# A helical minibinder against bacterial branched-chain amino acid aminotransferase

The starting design is a 71-residue minibinder that lays its first and third helices against a bacterial branched-chain amino acid aminotransferase. Every structure and every effect on binding here comes from a computed model of the interface, and none is measured.

Target sequence: MKPLRIGMWSGPRNISTAMMRAWENRPDCAVSDEPLYAAYLATTGLDHPGRDDVIASGDTDWRRVADALLGPVPGDKPVWYQKHMAHHLLPGMDHDWIHGLHNVLLIRDPDEVVSSYLRSRATVAPADIGLLQQAALFDELSEATGAAPVVIDSGDFLAAPEAYLRTLCGLLGLAFTERMLGWPAGRRDSDGVWAPHWYGTVWKSTGFEPPSARPAPVLDADARAVADACRPAYQKLHAQRLQA

Starting design: DWIEVYKDDIKWHIARMPDPELKEKFSRIMEELDRRLPGMNRREKKKLLRRLFEISLITGAIQREDVRRAQ

Structure prediction before any mutation:
């Protein structure tokens, strides 16, 4: 039986780590946390928190990473959930390996992403948010496979996580398990070495939190311009979203 | 479209260069690209995508240095 490989593609400041927690809680599932991150940092030269540790912990050769992601599943598990950032896809890399995954796009409102991103970074550009890359990946996968990838809006998901997970598992030919709805608090060996810089909130979590009734983020002019540059990509993907 | 992703990234950084000579130089390059892009075939676009990757890294680095110098 060929294992099921799931590519979950998001941008930064989404629910992607909580989603990985849900999938890791399946006894039949192995997870990988952002396997292209080291190659991304080495190639771009970006000075992210913990950059040297990330590069030392991972393979900076994207070809070897891609080969491994189609290779043997960790622990010989029948399911492999791969948490990917869409902006880690480099323009010079061959994307054919991605077509070998069952791909899902996890999207979030660009106003919320930009606001959250700027709480931990001094500046932002549209290509940092992942939405432009997700829209491009959507078109690529639709063309290559003849079927649009599943798109999940994080706000919709948080309003009904069981319904969305049951629906997604069904589309993937998997039985749903209630183990996906809650997890023990704490760190994981599966967390990338960057986790101390980024995962503080998820380390305290034990399940999905419902969507907040918070006011819309207030963005200054520069942040607004970035969010607006990403909005057409978000709207295109949002129009194709799974409704569960 | 991946070409548009990197083209937009380059243009974003050009617009944020404080030095007007740098901004004009890079803007002329992007205007020429925009003029030529519709006539490119599939093979030419694949080669362009690889070059746009290199250009986006260089443009981002130059823009960040230009901002630093202006401060």

On the binder's first helix, Trp2 sits among target Leu89, His95, Gln133, Ala136 and Leu137 and hydrogen bonds to Glu140. Binder Val5, Tyr6 and Asp9 continue the contact face to Trp12, which lies against target Ala125, Pro126, Ala225 and Val226. From the third helix, Leu49, Arg50 and Phe53 meet the target's Leu90 to Gly92 loop, while Leu57 reaches target Thr44.

Each candidate makes one substitution in the binder and is compared with the parent sequence, the best design up to that point.

## The aromatic side chains at positions 12 and 53

If W12I is tested, it is predicted to come out far behind the parent sequence. Trp12 spans the target's Pro126 loop and the helix carrying Val226, and with isoleucine the binder cannot be placed reliably. A short, branched side chain probably fails to cover both surfaces.

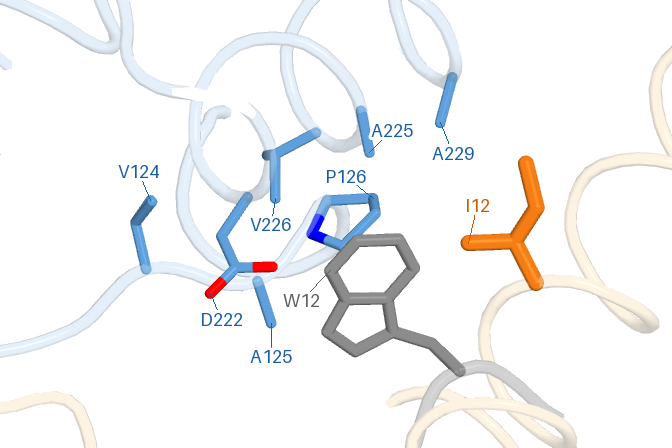
W12I, with the old side chain in gray, the new one in orange, and target residues including Pro126, Ala225 and Val226 in blue. Here and below, any dashes link polar atoms that lie close in one sampled model; the text counts only contacts that most of the models share.

Put simply, F53Y is expected to leave the binder sticking about as before. Tyrosine keeps the ring's contacts with target Leu90 and Pro91 and adds Thr44, while binder Val67 picks up target Thr123. The hydroxyl seems to fit without benefit, and Phe53 stays.

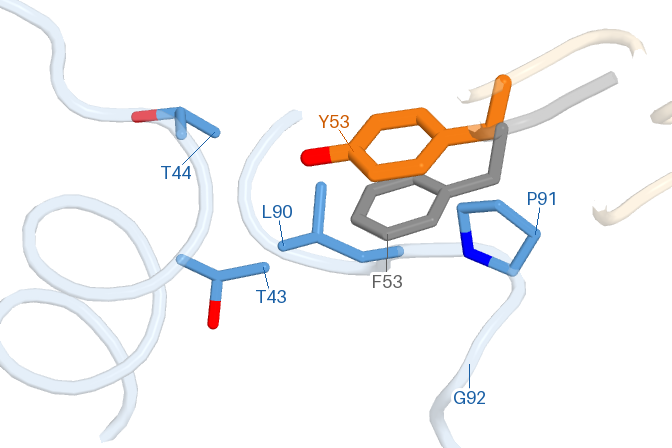
F53Y beside target Thr44, Leu90 and Pro91.

In this model, F53L appears to leave the binder far worse at binding. Where phenylalanine rests on target Leu90 and Pro91, leucine gives no dependable arrangement of the complex. Since tyrosine is tolerated, this loop may want a flat ring, a common partner for proline.

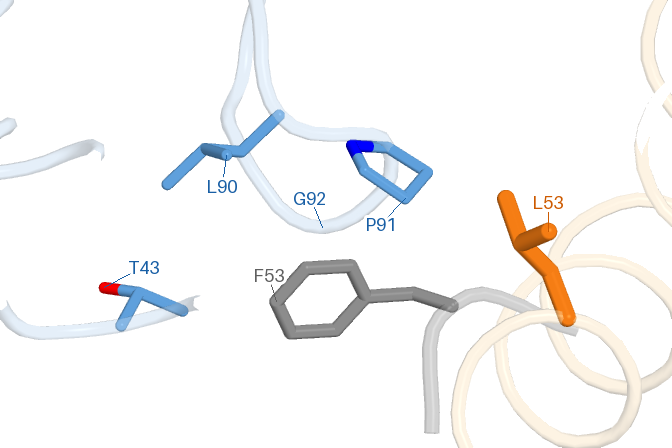
F53L laid onto the parent's pose, near target Thr43, Leu90 and Pro91.

As for W12F, predicted binding ends up far worse. Tryptophan's fit against target Pro126 and Val226 gives way to an uncertain placement of the whole binder. In this parent sequence, the smaller ring apparently supplies too little surface.

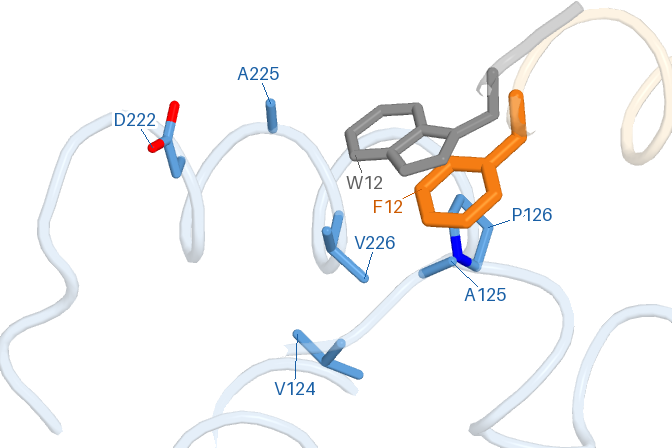
W12F overlaid on the parent's pose, with target Ala125, Pro126, Ala225 and Val226.

## The amino terminus and the face of the first helix

The sequence containing D1S is computed to bind far more tightly, and it becomes the parent sequence. Aspartate and serine both only graze target Ala136 and Asp139, so the contacts do not explain the gain. Removing a negative charge near Asp139 may relieve some repulsion.

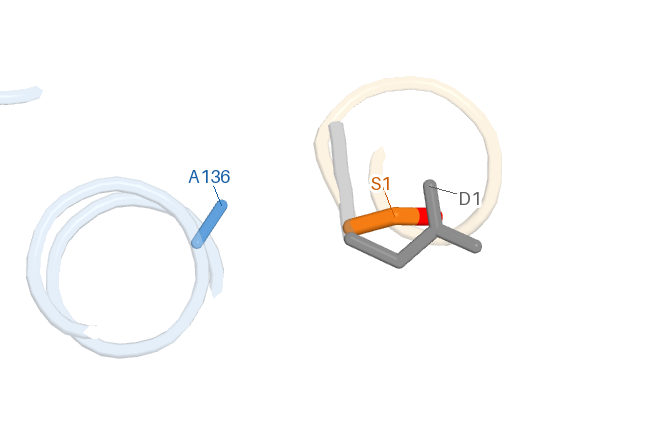
D1S next to target Ala136.

W12V is predicted to be a much worse binder. In the new parent, Trp12 lies on target Pro126, Ala225, Val226 and Ala229, whereas valine leaves the model unsure where the binder sits. Like isoleucine, it presumably lacks the reach for this patch.

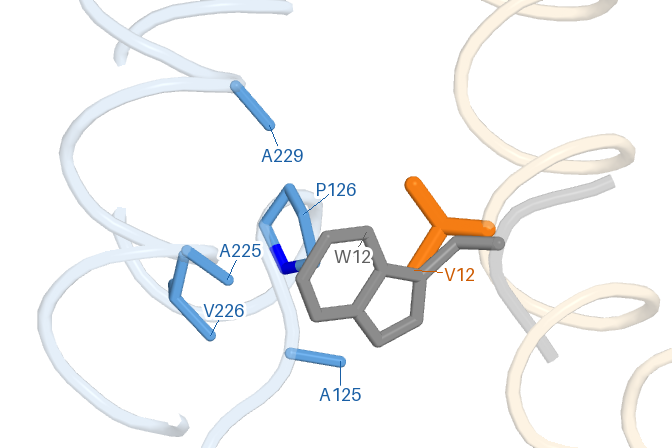
W12V laid onto the parent's pose, facing target Pro126, Val226 and Ala229.

If V5Y is tested, the expectation is that it falls far behind the parent sequence. Tyrosine keeps valine's contacts with target Leu132 and Gln133 and even hydrogen bonds to Gln133, but binder Asp9 comes away from target Ala127. The larger side chain may prop the helix off the surface.

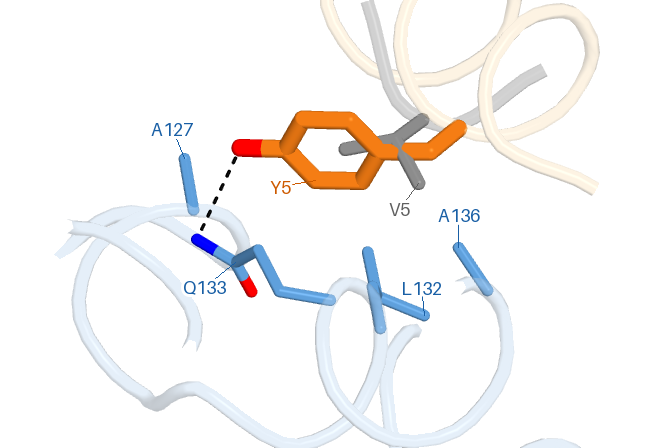
V5Y with target Ala127, Leu132, Gln133 and Ala136.

In short, D9W makes the modelled binder stick less tightly. Tryptophan retains aspartate's contact with target Ala127 and extends to Leu90. Binder Tyr6 and Leu57 gain target Leu90 and Thr43 respectively, but binder Leu49 loses target Pro91. The bulky ring seems to shift the binder's seating at a net cost, so Asp9 stays.

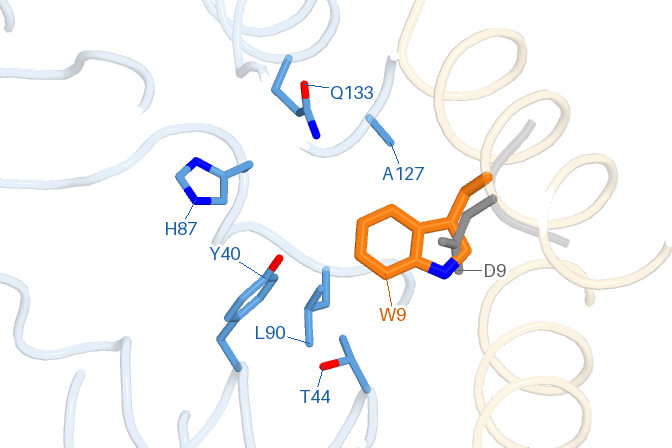
D9W, with the old binder laid onto the new pose, near target Thr44, Leu90 and Ala127.

In the model, D8I appears to improve binding, and it is carried forward. Asp8 has no consistent partner, whereas isoleucine settles against target Pro126 and Leu132, a nonpolar surface that suits it. Elsewhere, binder Asp9 gains a hydrogen bond to the backbone of target Ala127, binder Arg16 forms a salt bridge with target Asp222, and binder Val67 meets target Thr123. The benefit may therefore be spread across the interface.

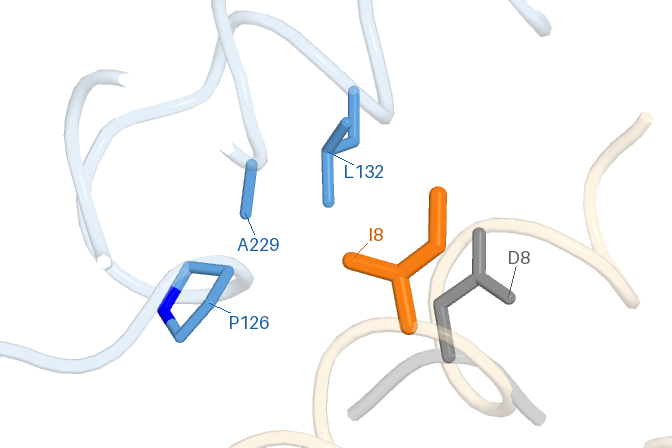
D8I beside target Pro126, Leu132 and Ala229.

## Along the third helix

With R50L, predicted binding ends up about where it was. Arginine by now only brushes target Pro91 and Gly92. Leucine makes firmer contact with Pro91, but binder Phe53 loses target Thr44. The two changes may cancel, and Arg50 is retained.

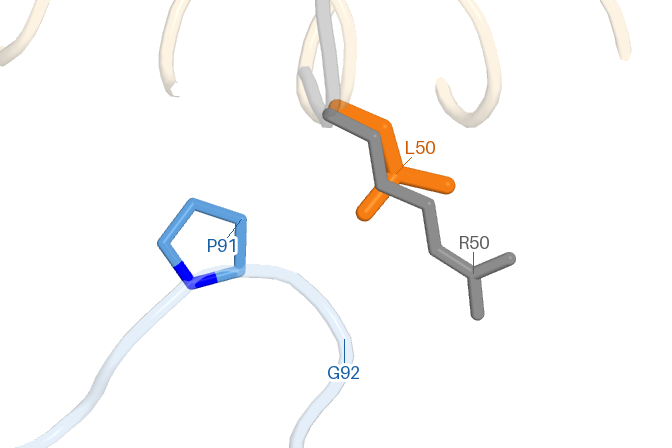
R50L at target Pro91 and Gly92.

The sequence containing Q63Y is predicted to bind more tightly and becomes the parent sequence. Glutamine makes no lasting contact, while tyrosine lies against target Thr123 and hydrogen bonds to Asp222. A ring with a polar tip seems well matched to a loop surface with a carboxylate beside it.

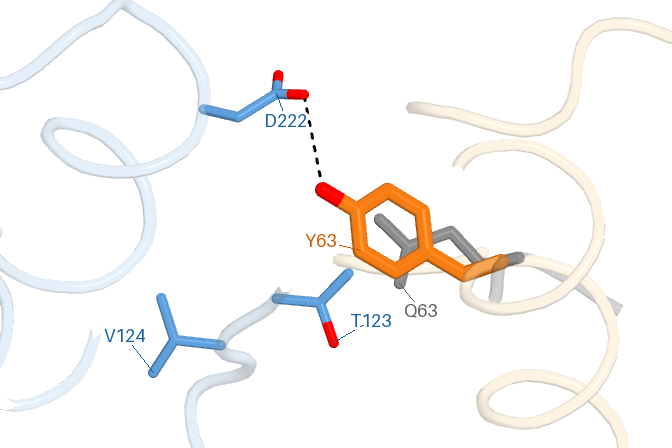
Q63Y with target Thr123, Val124 and Asp222.

F53K registers in the predictions as a worse binder. In this parent, phenylalanine covers target Thr43, Thr44, Leu90 and Pro91, of which lysine keeps only Pro91. Binder Asp9 loses its hydrogen bond to target Ala127, and binder Trp12 trades target Asp222 and Ala225 for Val124. Binder Leu57 gains target Pro91 and binder Arg64 bonds to the backbone of target Thr44, but these apparently cannot make up for the missing ring.

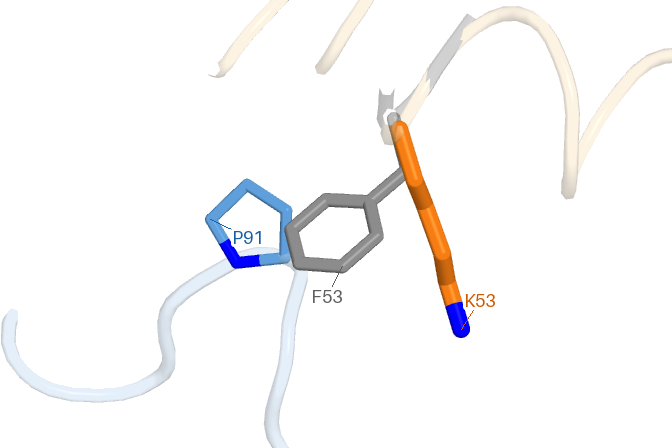
F53K at target Pro91, with the old binder laid onto the new pose.

If R50L is tested with Tyr63 in place, it is again expected to come out level with the parent sequence. Leucine turns a glancing contact with target Pro91 into a closer one, and binder Phe53 once more lets go of target Thr44. The substitution is not kept.

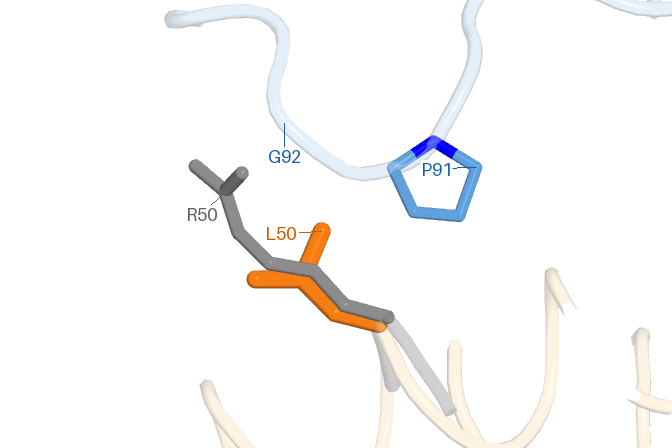
R50L alongside target Pro91 and Gly92.

## The target surface from Leu132 to Asp222

Put simply, I8T leaves predicted binding much as it is. In this parent, isoleucine rests only on target Leu132, and threonine does the same. Both branch at the beta carbon, which suggests that this shape, or just the absence of aspartate's charge, matters more than a fully nonpolar side chain. Ile8 stays.

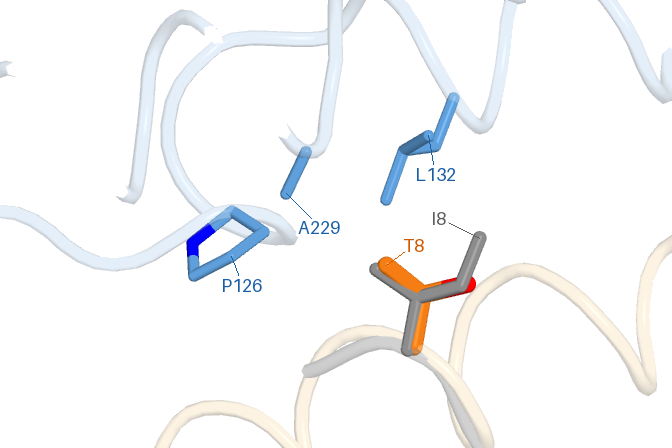
I8T near target Pro126, Leu132 and Ala229.

In this model, R16K appears to leave the binder no better or worse. Lysine preserves the salt bridge to target Asp222 and also lies against that residue, while binder Trp12 loses touch with it. Either positive side chain seems to serve, and Arg16 remains.

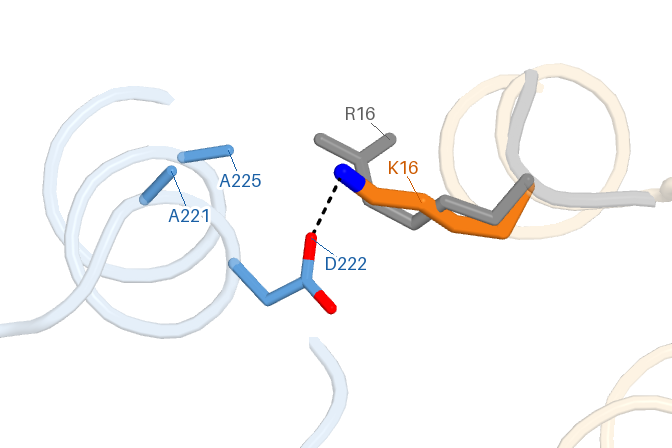
R16K with target Ala221, Asp222 and Ala225.

## The aromatic contacts and the Thr44 edge

As for F53Y in the current parent, computed binding ends up about the same, so it is not adopted. Tyrosine holds target Leu90 and Pro91 but gives up Thr43 and Thr44, and binder Leu57 also leaves Thr44. This points to the loop as the more important part of the ring's footprint.

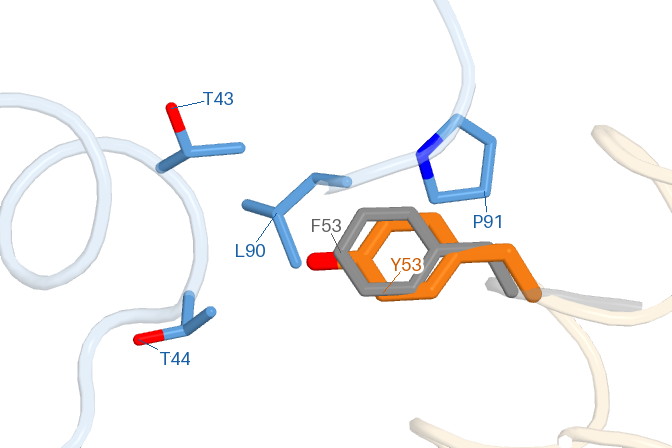
F53Y among target Thr43, Thr44, Leu90 and Pro91.

The sequence containing W12F is now predicted to bind about as tightly as its parent. Phenylalanine keeps target Ala125, Pro126, Ala225 and Val226 and loses only Asp222. The same substitution is very costly in the starting design, so Ser1, Ile8 and Tyr63 may steady the binder enough for a smaller ring to suffice, though no candidate shows which of them is responsible. Trp12 is retained.

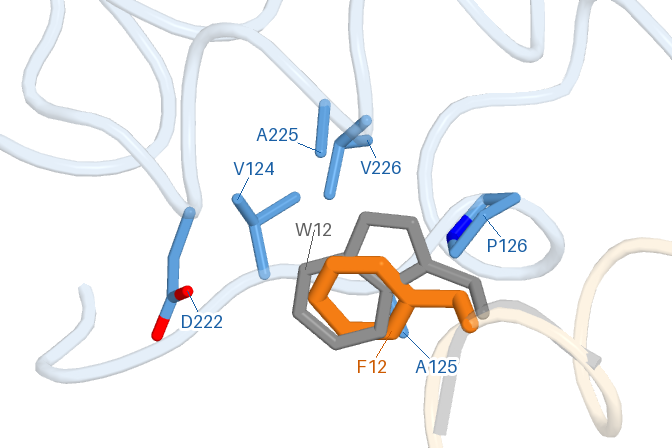
W12F with target Ala125, Pro126, Asp222, Ala225 and Val226.

L57Q is, by prediction, a roughly neutral change. Leucine leans on target Thr44, whereas glutamine only skims Thr43 and Thr44, and binder Phe53 loses Thr44 as well. This edge appears to contribute little, and the parent sequence stands.

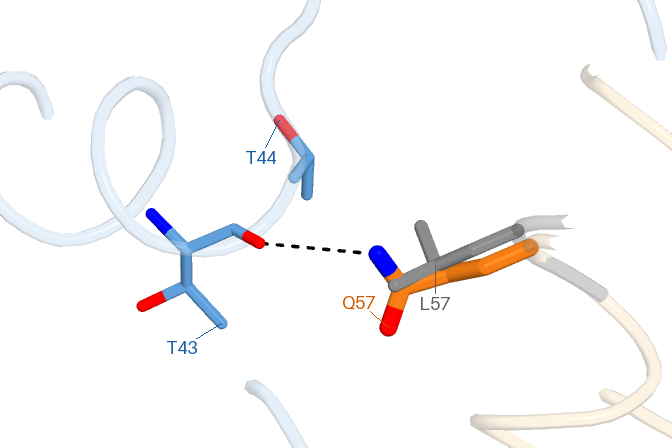
L57Q next to target Thr43 and Thr44.

## The interface as a whole

The best design in the series carries D1S, D8I and Q63Y. It is predicted to bind far better than the start, and its interface is modelled with confidence.

Final design: SWIEVYKIDIKWHIARMPDPELKEKFSRIMEELDRRLPGMNRREKKKLLRRLFEISLITGAIYREDVRRAQ

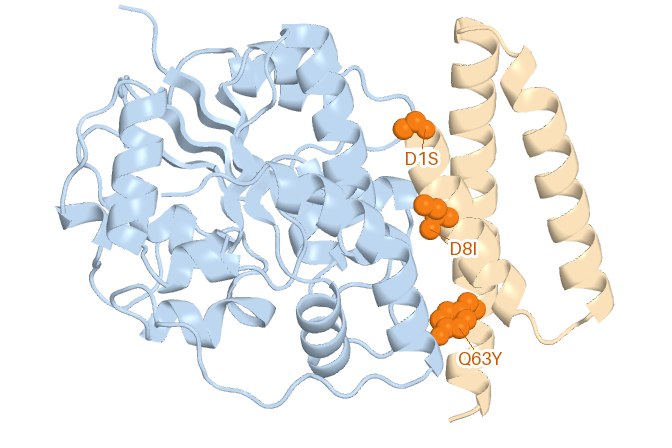
The final complex, with the target in pale blue, the binder in pale orange, and the side chains changed by D1S, D8I and Q63Y as orange spheres.

The predictions favor aromatic rings on two target surfaces. Binder position 12 bridges target Pro126 and Val226, and tryptophan is the safest choice, with phenylalanine adequate in the improved background. Binder position 53 takes phenylalanine or tyrosine against target Leu90 and Pro91. Binder Trp2 also makes extensive contact, but it is never varied, so its importance is inferred from the structure alone.

Around these rings, the predictions favor serine over aspartate at binder position 1, a compact valine at 5, isoleucine or threonine at 8, and aspartate at 9 beside the backbone of target Ala127. Target Asp222 is well served by tyrosine at binder position 63 and either arginine or lysine at 16. Positions 50 and 57 tolerate the substitutions tried. The choices to avoid, judging by predicted binding, are short branched side chains at 12, loss of the ring at 53, and bulky aromatics at 5 or 9, even when they add contacts.